# Mutating a minibinder against a CopC domain-containing protein

The target is a CopC domain-containing protein.

Target sequence: MRIRSMMMGAAALVAVGTFAVHAQAEGFENIVLSASKDAKETQVTFAPDTAKIFLSADLTDAVASGSKLTVSWISVDSGGVAPANYKIDEVSFEIGKIENHVDSSMTKPDAGWPVGAYQVQIAVDGTMKEAVDFSVK

Starting minibinder sequence: EEEEEEERRRRYRRKRKAKIGAEEVAEELYDELYDAFGDDAGVFIFIDEERRIVTVWLRYNPDLDEAKDIVEEIADEYGMEGSISWSEVSRR

Predicted complex (target, then binder):
Amino acid sequence: MRIRSMMMGAAALVAVGTFAVHAQAEGFENIVLSASKDAKETQVTFAPDTAKIFLSADLTDAVASGSKLTVSWISVDSGGVAPANYKIDEVSFEIGKIENHVDSSMTKPDAGWPVGAYQVQIAVDGTMKEAVDFSVK
Amino acid sequence: EEEEEEERRRRYRRKRKAKIGAEEVAEELYDELYDAFGDDAGVFIFIDEERRIVTVWLRYNPDLDEAKDIVEEIADEYGMEGSISWSEVSRR
Repeated sequence: MRIRSMMMGAAALVAVGTFAVHAQAEGFENIVLSASKDAKETQVTFAPDTAKIFLSADLTDAVASGSKLTVSWISVDSGGVAPANYKIDEVSFEIGKIENHVDSSMTKPDAGWPVGAYQVQIAVDGTMKEAVDFSVK
Repeated sequence: EEEEEEERRRRYRRKRKAKIGAEEVAEELYDELYDAFGDDAGVFIFIDEERRIVTVWLRYNPDLDEAKDIVEEIADEYGMEGSISWSEVSRR
């Protein structure tokens, strides 16, 4: 999807290895989703009473200083109660020269997480770079 | 057209089923949060009818006390528990 739009003539990638240096969409590494701050192991399923769900990611040099990052939390499937792929929340901010890490968290709703499928996305300058799926059982 | 007329049509839709309380609470919450916080509210409302819980996720970081008061008061009118949440971001 996003990579193919860059095969146009001008800012064209090196072709085949010619037209494009095909890098996987990056900018982020060591991505962890967890119920614990500073966890090293990613968790993909959470209980409804989970106090917070944390996303942690390191930035690589592919994310230029001054880039606008957007972190979005998505309800993918709520069993038909809400629209599929509905953006629950998002926050945008500029990344500084010496910043190389981003954290995001979602606090448990007072009454607990609704059961369903979710996703957390990170976009750079309006282009999605990472999407992390999780579920609440 | 007039916003009052649109609101009237939305109320009419709420009556299409006998168990209308859950749908009615969502519409009232949406209207009240929009009135309080404007277009930036970004409200997502999830209703758990079995547990009688309505959850509101806010797209921006509003005054939490005001948002909680609105959600709790309206949910209580329908015999439901109100619940809110939001996300946070930091970098280093």

All structures here are models, and the effects on binding are computed estimates that no experiment has tested.

## Trial 1

The binder mutations F44→W + I47→V + R92→Q are predicted to impair binding greatly. In the starting design, loop residue F44 packs against target Y86 and I88, and I47 in the first strand grazes target V81. R92, ending the third strand, pairs its backbone with target N100 and H101 and rests against H101. The variant cannot be placed reliably on the target, and no single mutation can be blamed. The starting design remains the current lead.

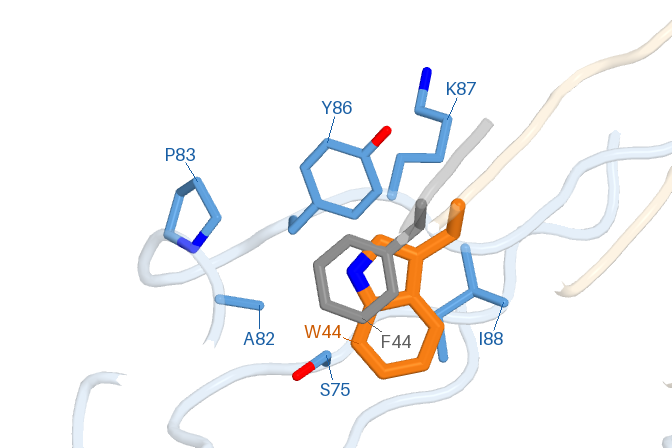
F44→W near target Y86, K87 and I88, with the old side chain gray, the new one orange and target residues blue. In every panel, a dashed line is a polar contact in that particular model; only those that persist from model to model count as bonds in the text.

## Trial 2

With G42→Y + I84→L, predicted affinity is much higher. Loop position 42 makes no lasting target contact before or after. In the third strand, I84 only brushes target K108, P109 and D110, whereas L84 hydrogen-bonds to D110 through its backbone. Binder K68 also gains a salt bridge to target D110, while binder S87 loses a backbone hydrogen bond to target D89.

Better seating against the D110 loop may explain the gain, although the two mutations are not tested separately. Both are carried into the current lead.

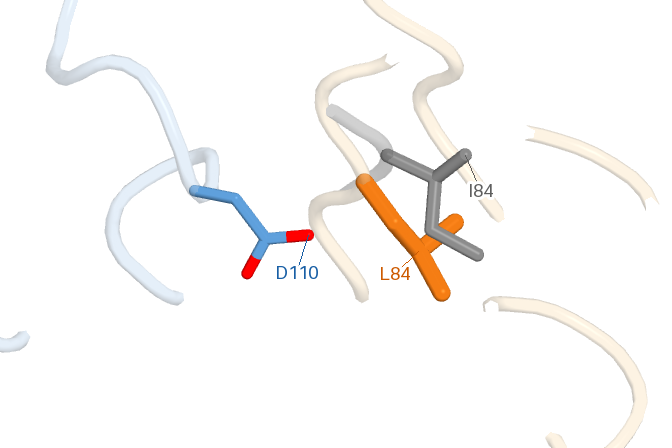
I84→L beside target D110.

## Trial 3

T55→L + R59→T + S83→T is predicted to bind far worse. In the current lead's second strand, T55 packs against target P109 and R59 against target V91. S83, in the third strand, hydrogen-bonds to the backbone of target D110 and A111. No dependable complex emerges for the variant. Added bulk at 55 or 83 could crowd the target loop, and threonine lacks arginine's reach at 59, but these effects cannot be separated.

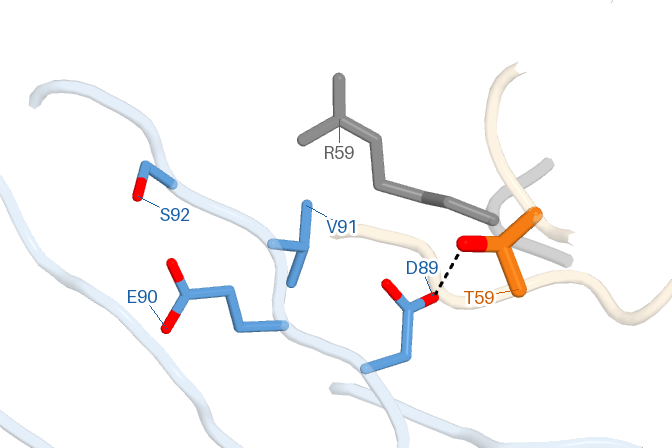
R59→T near target D89, E90 and V91.

## Trial 4

K68→R is predicted to improve binding. From the binder's third helix, both lysine and arginine form a salt bridge with target D110. Arginine's flat guanidinium group offers more ways to hydrogen-bond with a carboxylate, which may make the same pairing more favorable. R68 joins the current lead.

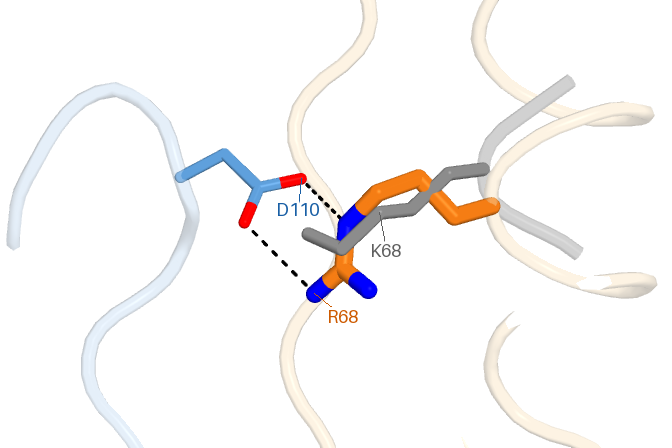
K68→R beside target D110.

## Trial 5

Predicted affinity is much lower with W86→N. This third-strand position keeps its backbone pairing with target T107, but loses tryptophan's packing against that residue and a further hydrogen bond. Small, polar asparagine probably cannot replace the broad ring surface, suggesting that strand pairing needs side-chain support here. The current lead keeps W86.

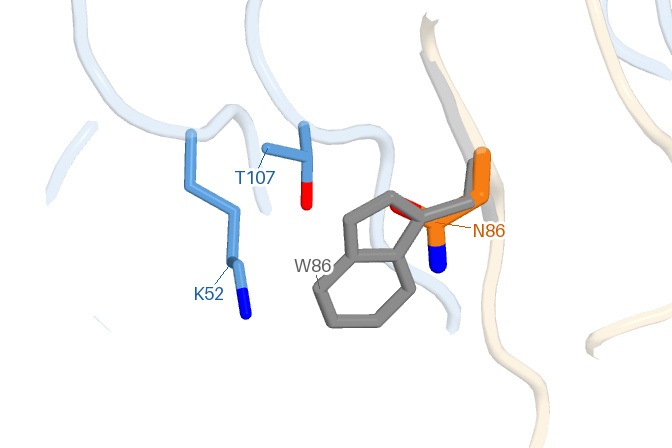
W86→N near target K52 and T107.

## Trial 6

W57→F leaves predicted affinity about the same. From the second strand, tryptophan lies against target I88, M106, P109, W113 and P114. Phenylalanine retains I88, M106 and P109 but no longer reaches W113 or P114, and binder F46 loses contact with target Y86. The smaller ring apparently covers enough of this hydrophobic patch. With no gain, W57 stays.

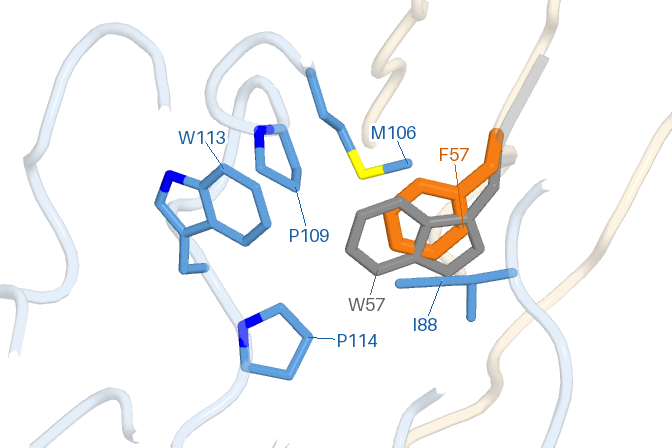
W57→F among target I88, M106, P109, W113 and P114.

## Trial 7

Combining F44→L + T55→P + R59→L is predicted to weaken binding severely. In the current lead, F44 lies along target Y86 through D89, while T55 and R59 touch target P109 and V91, respectively. The variant's position on the target is uncertain. Proline lacks a backbone NH and often disrupts strands, making position 55 a plausible cause, though not a demonstrated one.

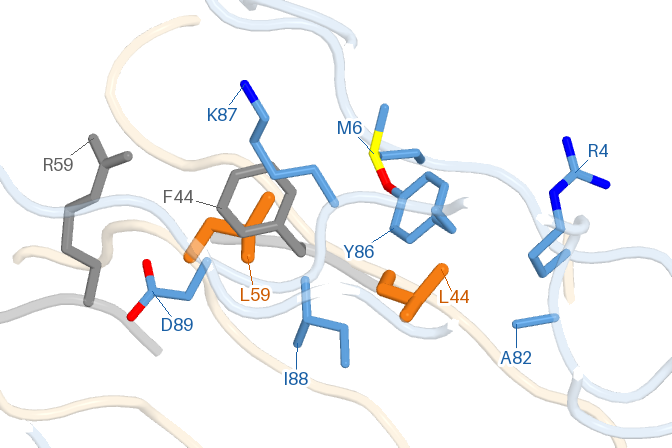
F44→L + R59→L near target Y86, K87, I88 and D89.

## Trial 8

D48→E + E88→A + R91→F is predicted to bind much worse. Position 48, in the first strand, shifts from target V81 to P114. In the third strand, A88 preserves the backbone hydrogen bonds to target S104 and S105. F91 packs against target L69, F93, I95 and V102, but gives up arginine's salt bridge to target E99 and hydrogen bond to the target E94 backbone.

Elsewhere, binder F44 loses target K87 and D89, and binder I45 loses its backbone hydrogen bond to target Y86. The new hydrophobic packing appears insufficient to offset the combined losses.

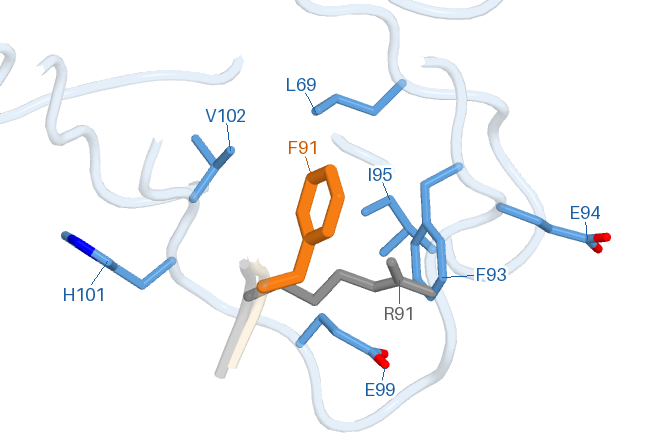
R91→F among target L69, F93, I95, E99 and V102.

## Trial 9

A large drop in predicted affinity follows E27→D + I53→K + R91→Y. E27, in the second helix, has no persistent target contact. I53, in the second strand, packs against target A111, and R91 pairs with target E99. The variant yields no trustworthy complex. Putting a charge at a nonpolar contact and removing one from a salt bridge could both be costly, but neither is isolated.

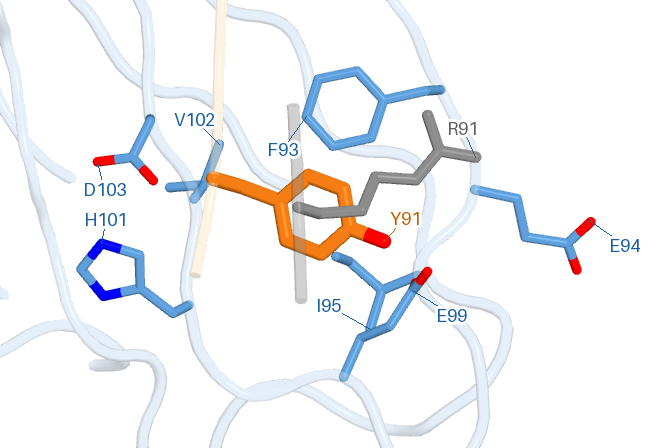
R91→Y near target F93, E94 and E99, with the variant overlaid on the earlier design's pose.

## Trial 10

F44→W + I53→V + S87→P is predicted to impair binding heavily. Beforehand, F44 covers target Y86 through D89 and I53 touches target A111, while S87 hydrogen-bonds to target D89 and packs against M106. Afterward, the binding arrangement is unresolved. Proline at 87 removes a hydroxyl and may distort the strand that pairs with the target, although the other mutations could also contribute.

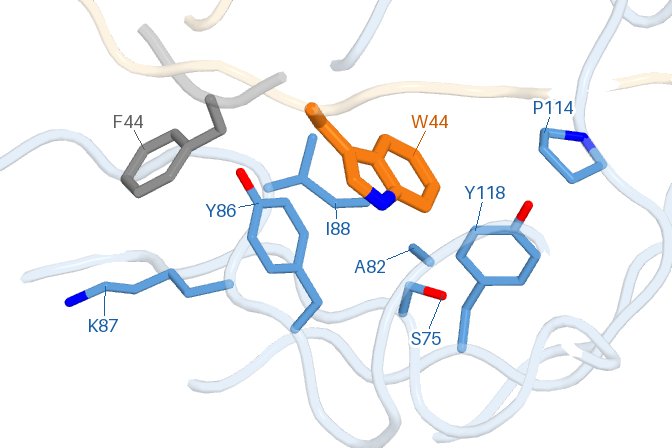
F44→W near target Y86, K87, I88 and P114.

## Trial 11

With I45→T alone, the design is predicted to bind far worse. This first-strand position loses its backbone hydrogen bond to target Y86 and has no stable target contact left. Binder W86 gains a hydrogen bond to target T107 and binder S87 gains packing against target D89, apparently without compensating. Threonine has the same backbone groups, so isoleucine's nonpolar side chain may help hold the strand in position. I45 stays.

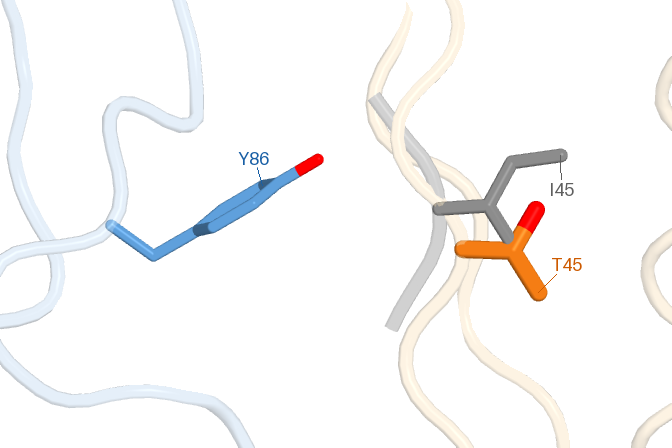
I45→T beside target Y86.

## Trial 12

E81→D is predicted to weaken binding substantially. In the third strand, glutamate just reaches target A111, and the shorter aspartate does not. Binder S87 gains packing against target D89, but binder F44 loses it, and the bond from binder I45 to target Y86 disappears. So faint a local contact hardly explains the outcome. Aspartate's poorer fit in strands may matter, and the current lead keeps E81.

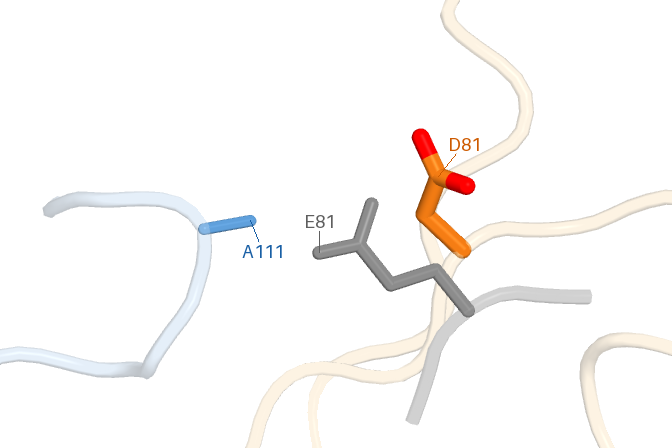
E81→D near target A111.

## Trial 13

Predicted affinity falls sharply with Y30→I. Tyrosine, in the second helix, makes glancing contact with target I3 and Y86, while isoleucine makes no consistent contact. Binder F44 also loses target K87 and D89, and binder I45 loses its bond to target Y86. The aromatic ring may therefore support this part of the interface indirectly. Y30 is retained.

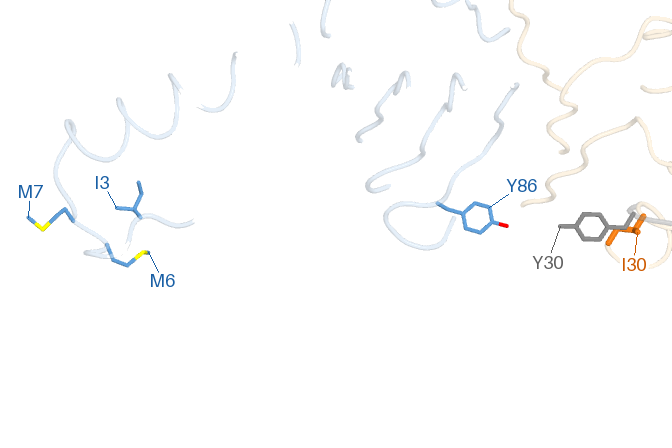
Y30→I near target I3, M6, M7 and Y86.

## Trial 14

The third-strand pair S87→N + R92→V is predicted to bind much worse. N87 keeps the hydrogen bond to target D89 and packing against M106, and adds packing against D89. V92 preserves backbone pairing with target N100 and H101 but loses arginine's packing against H101. Binder F44 again loses target K87 and D89, and binder I45 its bond to target Y86. Either mutation could underlie the decline, so neither is kept.

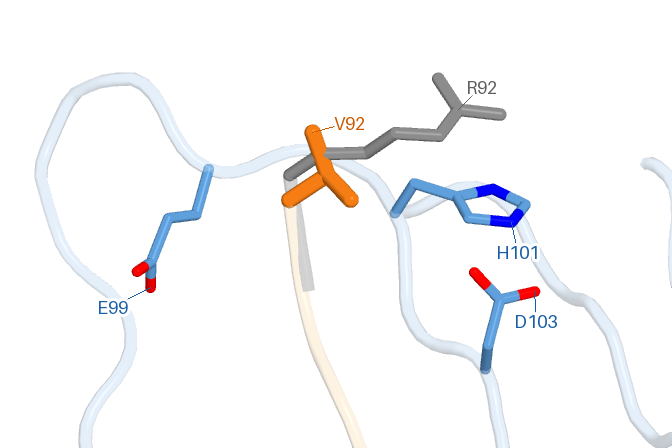
R92→V near target E99, H101 and D103.

## Trial 15

F44→L + G82→Y + S83→I is predicted to impair binding greatly. In the current lead, F44 packs along target Y86 through D89. G82, in the third strand, skims target D110, and S83 bonds to the backbone of target D110 and A111. No convincing bound arrangement is found for the variant. Bulky neighbors and a missing hydroxyl may suit this loop poorly, but the role of L44 remains unknown.

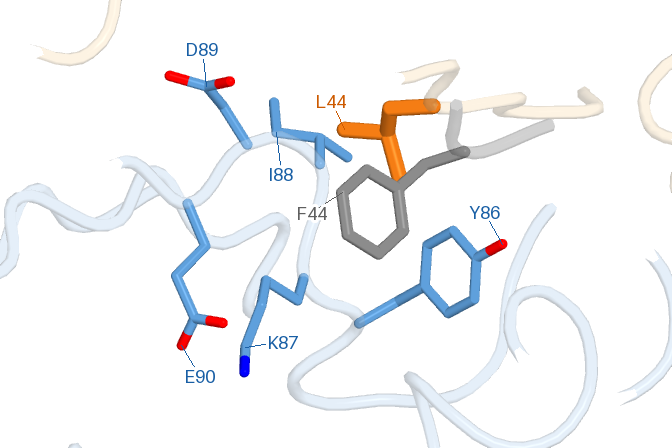
F44→L near target Y86, K87, I88 and D89, with the variant overlaid on the earlier design's pose.

## Trial 16

On its own, S83→D gives far lower predicted affinity. Serine fits against target A111 and hydrogen-bonds to the backbone there and at D110, whereas the aspartate variant cannot be positioned with confidence. Aspartate cannot normally donate a side-chain hydrogen bond and brings negative charge near target D110. Together with the combinations containing threonine or isoleucine here, this suggests a preference for a very small hydroxyl-bearing residue. S83 stays.

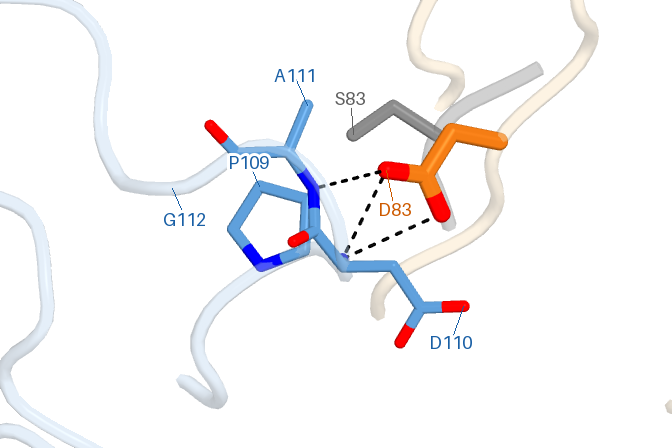
S83→D beside target P109, D110, A111 and G112.

## Trial 17

A18→G + K19→W + F44→P is predicted to strengthen binding. Position 18, in the first helix, and loop position 19 make no sustained target contact before or after. P44 keeps the packing against target Y86, K87 and I88 but loses D89, against which binder S87 now packs.

Proline may stiffen the loop in a useful shape, and position 44 evidently need not be aromatic. The contacts do not establish which mutation helps, and all three enter the current lead.

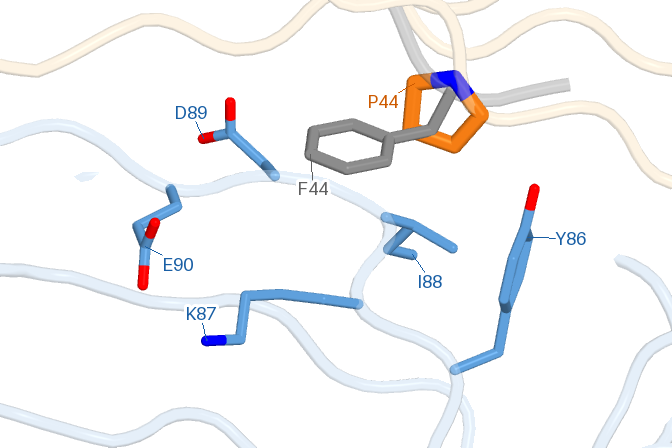
F44→P along target Y86, K87, I88 and D89.

## Trial 18

With D48→S + S85→R + R92→K, the design is predicted to bind far worse. In the current lead, D48 touches target V81 and R92 rests against target H101. S85, in the third strand, hydrogen-bonds to the target T107 backbone and packs against P109. The variant has no reliable modeled placement. Arginine may be too large for serine's space, though this trial cannot single it out. None of these mutations is kept.

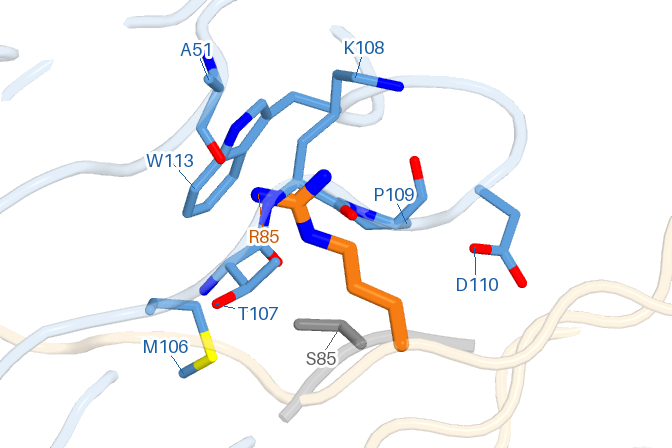
S85→R near target T107, K108, P109 and W113, with the variant overlaid on the earlier design's pose.

## The resulting design and what the target wants

The best design comes from trial 17 and carries A18→G + K19→W + G42→Y + F44→P + K68→R + I84→L. It is predicted to bind far better than the starting design, with a confidently modeled interface.

Final sequence: EEEEEEERRRRYRRKRKGWIGAEEVAEELYDELYDAFGDDAYVPIFIDEERRIVTVWLRYNPDLDEARDIVEEIADEYGMEGSLSWSEVSRR

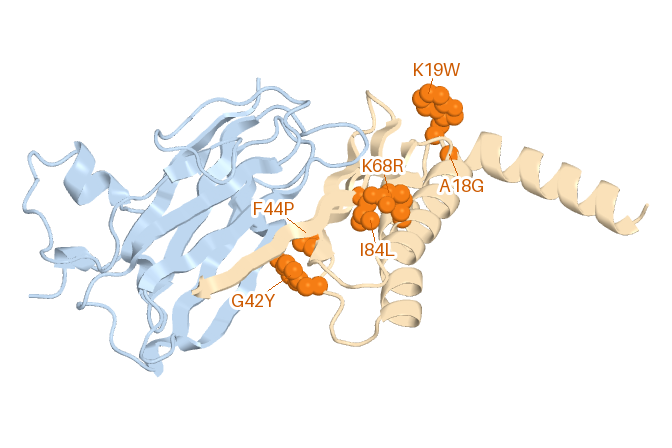
The final complex, with the target pale blue, the binder pale orange and side chains that differ from the start shown as orange spheres.

The predictions favor a binder strand, residues 83 to 92, whose backbone bonds along the target between N100 and D110. They favor small hydroxyl-bearing side chains at binder 83, and probably at 85 and 87, with a broad ring at 86 against target T107. Binder V89 adds nonpolar packing against target V91 and F93.

Beside this strand, aromatic binder residues F46 and W57 cover the hydrophobic surface around target I88 and P114, with phenylalanine tolerated at 57. Binder P44 and I45 engage the region around target Y86, and in the final model binder Y42 hydrogen-bonds to the target K87 backbone.

Complementary charges complete the modeled interface. Binder R68 pairs with target D110, where arginine is favored over lysine. Binder R59 and R91 pair with target D89 and E99, respectively, and binder E88 with target K52.

The predictions argue against aspartate at binder 83, asparagine at 86 and threonine at 45. Less certainly, since these appear only in combinations, they disfavor proline within the contacting strands, bulk beside the target's D110 loop and aromatic replacements for binder R91. They also favor preserving binder Y30 and E81, which make little direct contact yet appear costly to replace.